# Minibinder variants against a nuclear transport factor 2 family protein

The target is a nuclear transport factor 2 family protein from Pseudomonadota.

Target sequence: MSAPHPEAQVDAVRKVIERYLDAVRTWNEGEFRATFDPHANIAHYYVKGDEIRTITLDEFVKVIGSLHQKYDNAEEKAKEIDVRIVDHIASVRVPFAFVMGDKAMEGQDLFNLACCKGEWKIMHKSYYL

Starting binder sequence: SKSYEERSPPDREAVDEFGEITSLTYAFLRIVDAIEARLGNSGEAEREKQAAYFIFLRKLAKR

All structures, and all verdicts on whether a swap strengthens, weakens or preserves binding, are computed rather than measured.

## Thr25Phe

Thr25Phe, in the binder's first helix, is predicted to bind far worse than the starting design. Threonine rests against target Lys62 and Val63 and hydrogen-bonds to Ser66. Phenylalanine reaches target Glu59 but cannot make that bond, and binder Phe18 loses contact with target Leu67 and Phe98. The bulky ring probably unseats the helix.

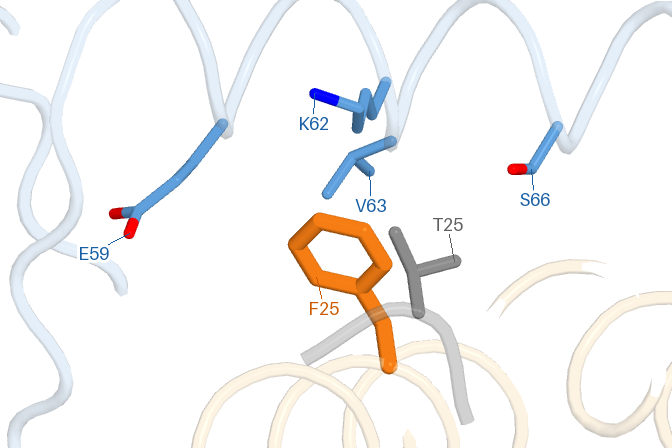
Thr25Phe with target Glu59, Lys62, Val63 and Ser66; the old side chain is gray, the new one orange and target residues blue. Throughout, dashed lines are the polar contacts of just the one model drawn; the text goes by what most predictions agree on, which may be fewer bonds.

## Leu57Arg

In the binder's second helix, Leu57Arg is predicted to be neutral. Leucine lies against target Gln69, whereas arginine only grazes it. Binder Tyr53 gains a hydrogen bond to that glutamine, which may compensate. The starting design stays.

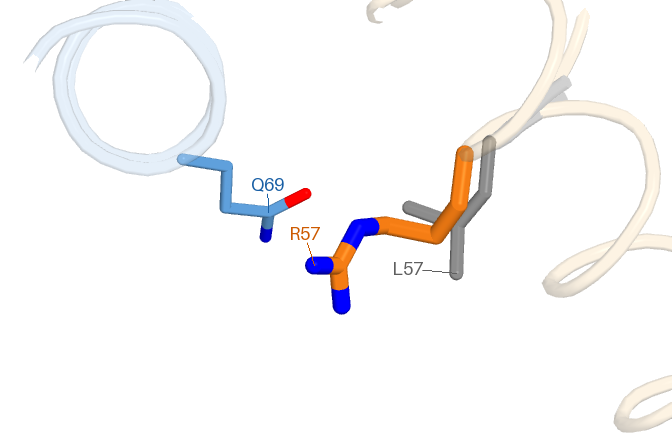
Leu57Arg beside target Gln69.

## Ile21Phe+Ala61Val

Predicted binding is much weaker with Ile21Phe+Ala61Val, one swap in each helix. Binder Ile21 fits against target Ser66, Leu67 and Lys70; phenylalanine trades Lys70 for Val63, and binder Phe18 loses some packing. Binder position 61 stays marginal. Crowding by the ring is plausible, but neither swap is tested alone.

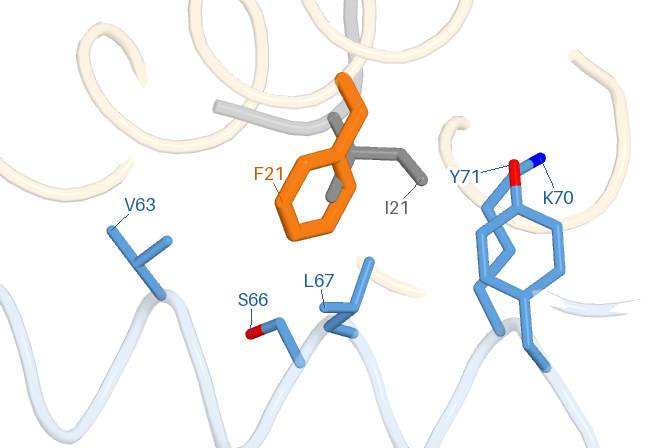
Ile21Phe with target Val63, Ser66, Leu67, Lys70 and Tyr71.

## Lys62Glu

Lys62Glu, at the end of the binder's second helix, leaves predicted binding about the same. A backbone hydrogen bond to target Lys70 disappears, suggesting that neither this bond nor the charge matters much. The swap is not kept.

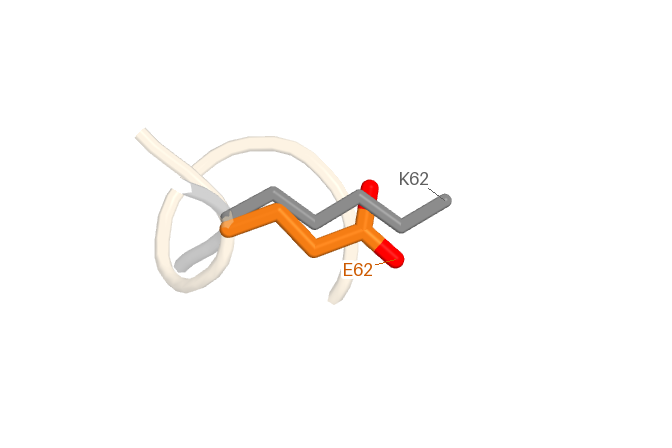
Lys62Glu, with no target residue near enough to draw.

## Val15Ile

Val15Ile, in the first helix, is predicted to boost binding. Both side chains touch target Leu129, and isoleucine's extra carbon may fill this hydrophobic spot better. Binder Thr22 also gains contact with target Val63, while binder Ser23 loses its hydrogen bond to target Arg53. This variant becomes the best design so far.

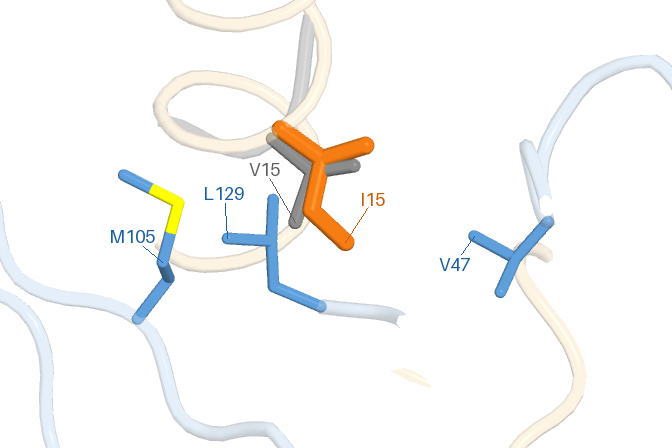
Val15Ile with target Val47, Met105 and Leu129.

## Arg63Ile

At the binder's C-terminus, Arg63Ile is predicted to be neutral. Either residue merely brushes target Lys70. Binder Glu17 switches its salt bridge from target Lys70 to Lys103, with no evident net gain, and the variant is set aside.

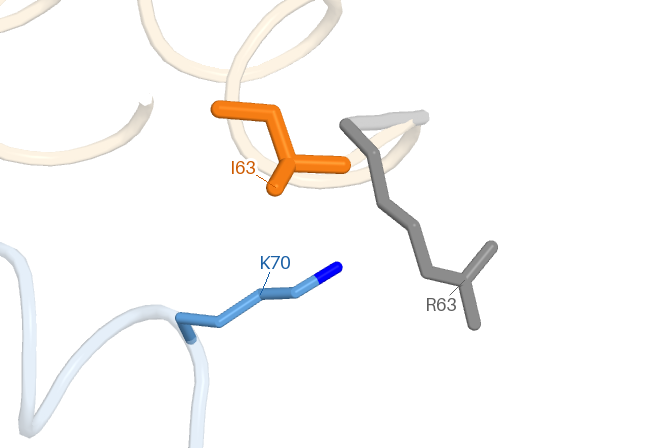
Arg63Ile beside target Lys70.

## Arg63Pro

The Arg63Pro variant is predicted to bind about as well as the best design so far, which it does not replace. Proline gives up arginine's faint contact with target Lys70, so the terminal arginine appears to contribute little.

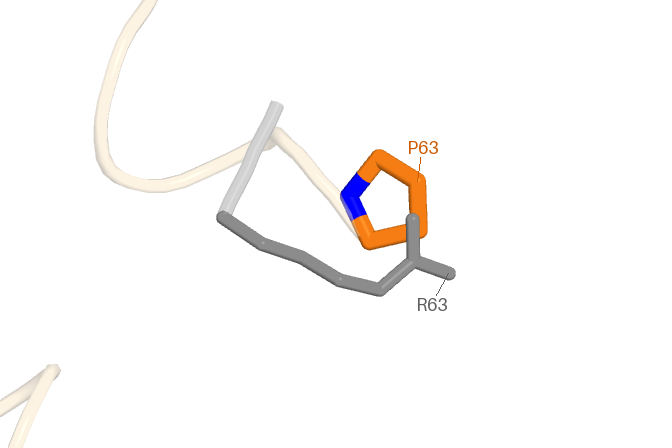
Arg63Pro, with the old binder laid onto the new pose and no target residue near enough to draw.

## Phe18Arg

Phe18Arg, in the first helix, is predicted to be severely deleterious. Phenylalanine nestles among target His44, Leu67, Met100, Met105, Tyr127 and Leu129. With arginine, the binder cannot be placed reliably, so its contacts are unknown. Burying a charge in this largely hydrophobic pocket is the likely cost.

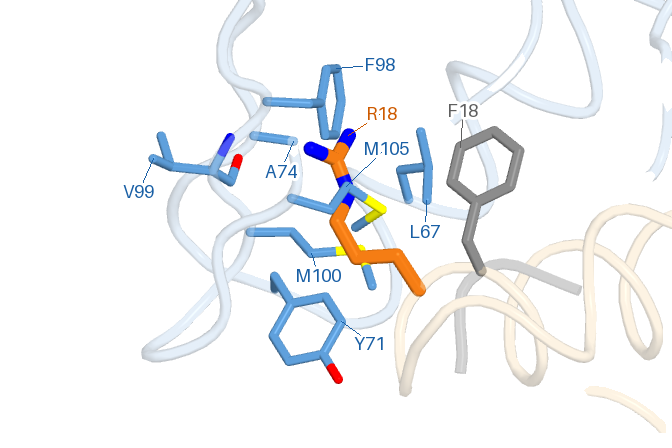
Phe18Arg laid onto the earlier design's pose, with target residues including Leu67, Phe98, Met100 and Met105.

## Asp11Glu

Predicted binding is stronger with Asp11Glu, early in the first helix. Aspartate hardly reaches target Ala104, while glutamate lies against Met105 and hydrogen-bonds to the backbone of Glu106. The charge is unchanged, so the benefit probably comes from a longer reach toward this target strand. The swap is carried forward alongside Val15Ile.

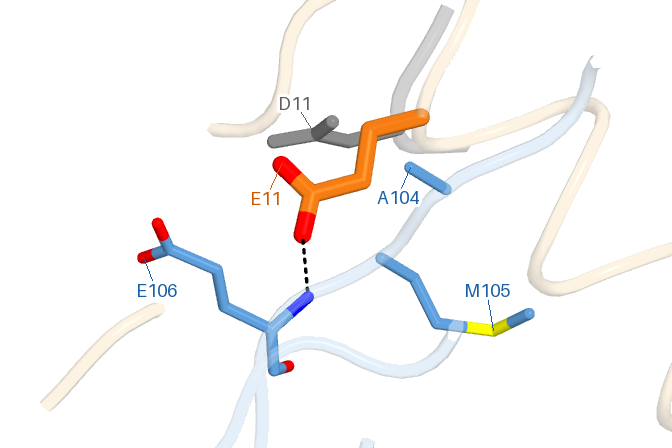
Asp11Glu with target Ala104, Met105 and Glu106.

## Tyr4Trp

Tyr4Trp, in the binder's N-terminal loop, is predicted to be neutral and is not retained. Tyrosine touches target Val47 and Lys48; tryptophan keeps only Lys48. Binder Arg7 gains a hydrogen bond to the target backbone while binder Thr22 loses one to target Tyr46, changes that may offset each other.

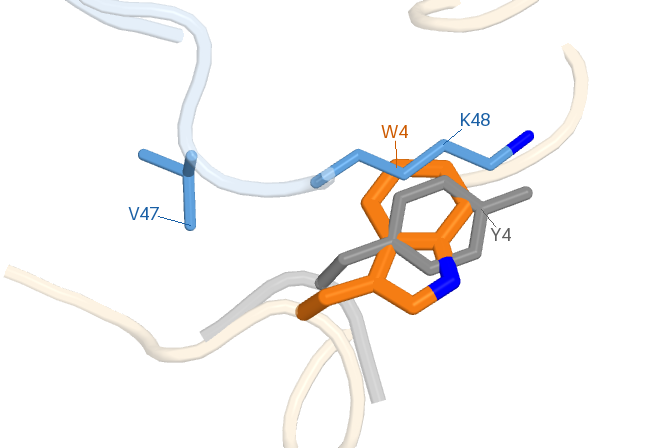
Tyr4Trp with target Val47 and Lys48.

## Asp16Glu

Asp16Glu, in the first helix, is predicted to diminish binding. Both acids form a salt bridge with target Lys48, and glutamate adds packing against it. Binder Thr22 loses its bond to target Tyr46, but that also happens in the neutral Tyr4Trp variant, so the contacts do not explain the decline.

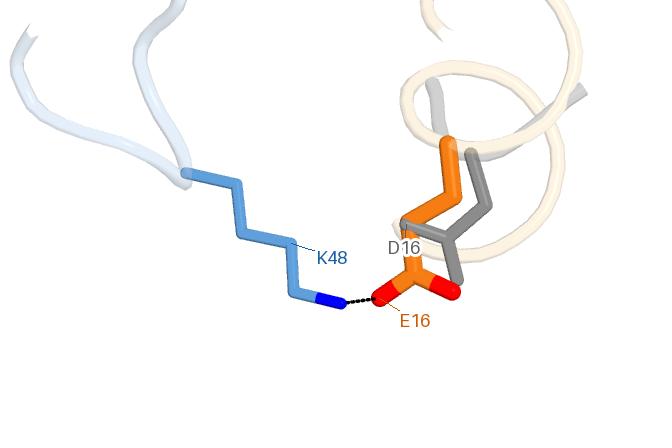
Asp16Glu beside target Lys48.

## Tyr53Arg

Predicted binding is essentially unchanged by Tyr53Arg in the binder's second helix. Tyrosine skims target Lys62 and Gln69, and arginine skims only Gln69, as befits a peripheral position. Tyrosine stays.

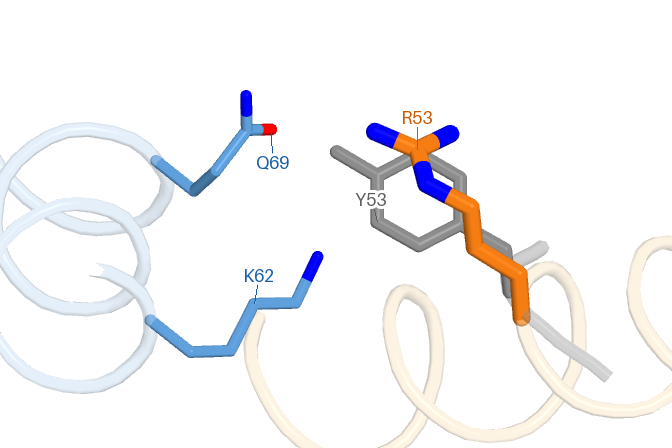
Tyr53Arg with target Lys62 and Gln69.

## Tyr26Met+Leu60Asp

Tyr26Met+Leu60Asp, which alters both helices, is predicted to bind far worse. Binder Tyr26 covers target Arg53, Ile55 and Val63, whereas methionine touches Ile55 and Glu59. At binder position 60, aspartate loses leucine's packing against target Ser66 and the backbone hydrogen bond to Lys70. Lost packing at either site could be responsible.

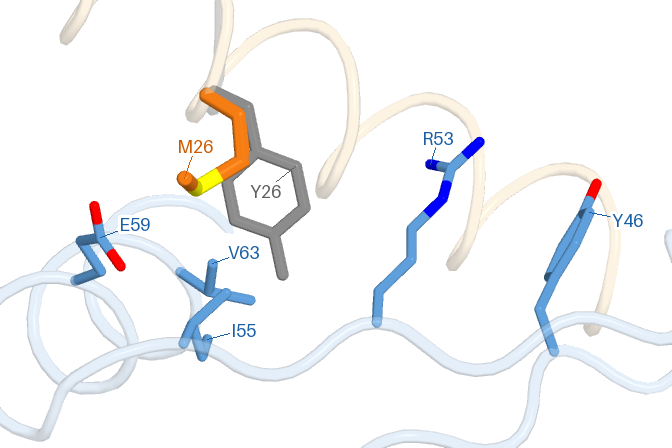
Tyr26Met with target Tyr46, Arg53, Ile55, Glu59 and Val63.

## Arg7Leu

In the N-terminal loop, Arg7Leu is predicted to be deleterious. Arginine hydrogen-bonds to the backbone of target Glu106, while leucine finds no lasting partner. Binder Glu11 also lets go of target Met105 and Glu106, suggesting that the arginine helps hold this end of the binder in place.

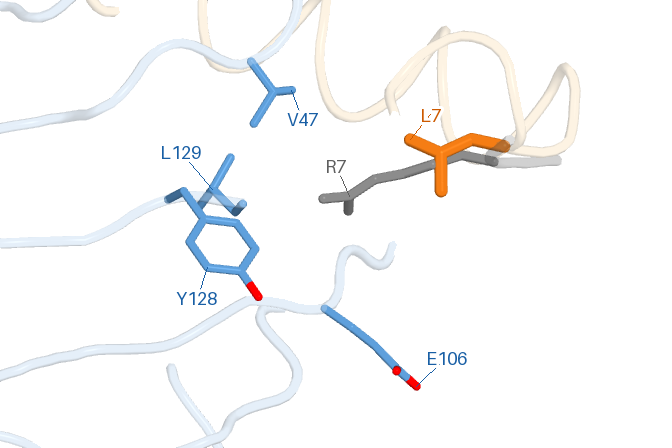
Arg7Leu with target Val47, Glu106, Tyr128 and Leu129.

## Tyr4Arg+Arg7Met

Predicted binding is weaker with Tyr4Arg+Arg7Met, both in the same loop. Binder Arg4 keeps contact with target Lys48 but not Val47, and binder Met7 loses the bond to target Glu106. That loss echoes Arg7Leu, although a new positive charge beside the target lysine may also contribute.

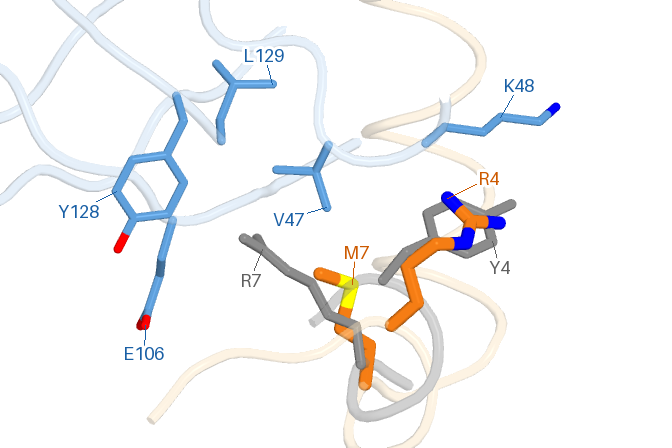
Tyr4Arg+Arg7Met with target Val47, Lys48, Glu106, Tyr128 and Leu129.

## Glu17Trp+Tyr53Glu

Glu17Trp+Tyr53Glu, spanning both helices, is predicted to diminish binding. Binder Glu17 forms a salt bridge with target Lys70 and a hydrogen bond to Tyr71; tryptophan only leans against Lys70 and Lys103. Binder Glu53 gains a salt bridge with target Lys62. The lost polar contacts may outweigh it, though the swaps are not separated.

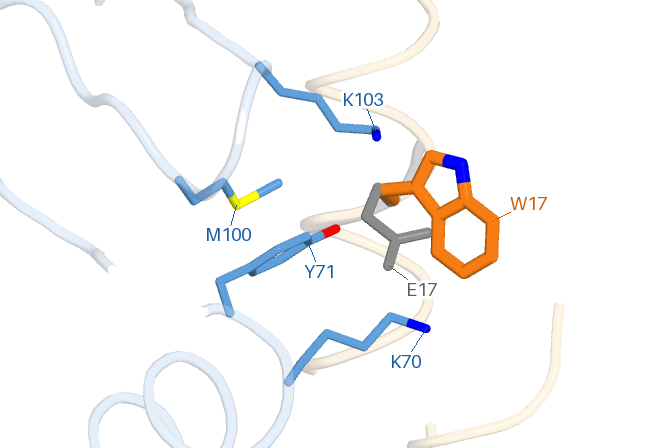
Glu17Trp with target Lys70, Tyr71, Met100 and Lys103.

## Tyr26Leu+Arg63Ile

Tyr26Leu+Arg63Ile, in the first helix and at the C-terminus, is predicted to be beneficial. Leucine keeps tyrosine's contacts with target Arg53 and Ile55 and exchanges Val63 for Glu59, while binder Phe18 picks up target Val63. Binder Ile63 settles against target Lys70, where arginine has no stable contact.

Arg63Ile alone is predicted to be neutral in an earlier design, hinting that the compact leucine helps. However, isoleucine packs more closely here and may contribute too. Both swaps enter the best design so far.

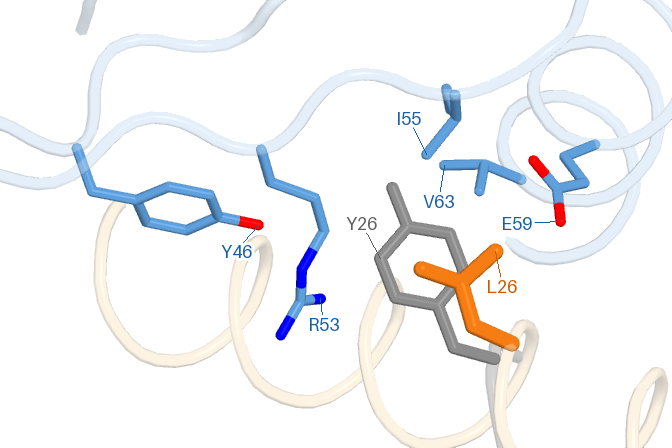
Tyr26Leu with target Tyr46, Arg53, Ile55, Glu59 and Val63.

## Glu17Asp+Thr22Gln

Glu17Asp+Thr22Gln, within the first helix, is predicted to be neutral and is not adopted. The shorter acid keeps the current salt bridge with target Lys103 but loses the hydrogen bond to Tyr71. Glutamine preserves contact with target Val63 and adds a hydrogen bond to His44, possibly balancing the loss.

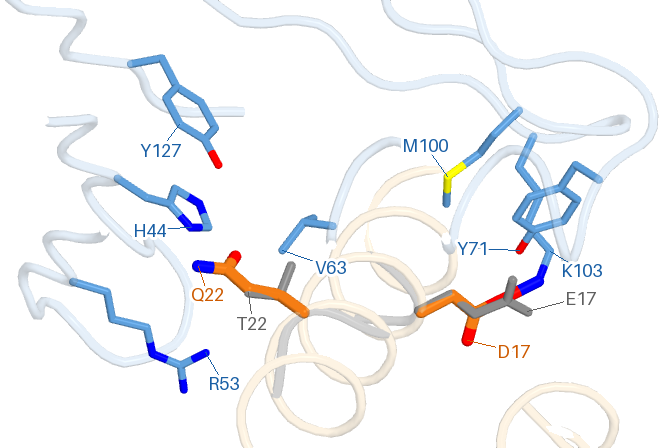
Glu17Asp+Thr22Gln with target residues including His44, Val63, Tyr71 and Lys103.

## Asp11Glu+Val15Ile+Tyr26Leu+Arg63Ile

The best design overall carries these four swaps. It is predicted to bind far better than the starting design, and its interface is modelled with confidence.

Final binder sequence: SKSYEERSPPEREAIDEFGEITSLTLAFLRIVDAIEARLGNSGEAEREKQAAYFIFLRKLAKI

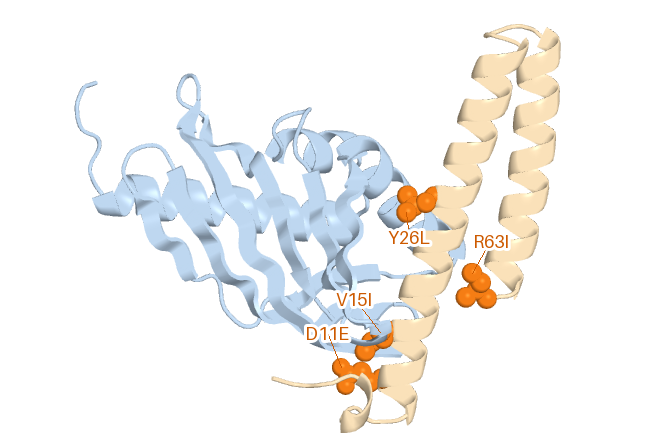
The final complex, with the target pale blue, the binder pale orange and side chains that differ from the start as orange spheres.

## What this target wants from a binder

The predictions favor an interface carried by the binder's first helix. At its center, Phe18 occupies the largely hydrophobic pocket formed by target His44, Val63, Leu67, Met105, Tyr127 and Leu129. Branched side chains flank it: binder Ile15, Ile21 and Leu26, plus the small Thr25, which hydrogen-bonds to target Ser66.

Around this core, the favored polar residues have the appropriate reach. Binder Arg7 and Glu11 bond to the backbone of target Glu106, binder Asp16 pairs with target Lys48, and an acid at binder position 17 meets target Lys70 or Lys103. On the second helix, binder Leu60 is worth keeping, though it is changed only within a pair. Binder positions 4, 53, 57, 62 and 63 tolerate the single swaps tried.

The predictions argue against arginine at binder position 18, phenylalanine at 25 and probably 21, a nonpolar residue at 7, glutamate at 16 and probably tryptophan at 17.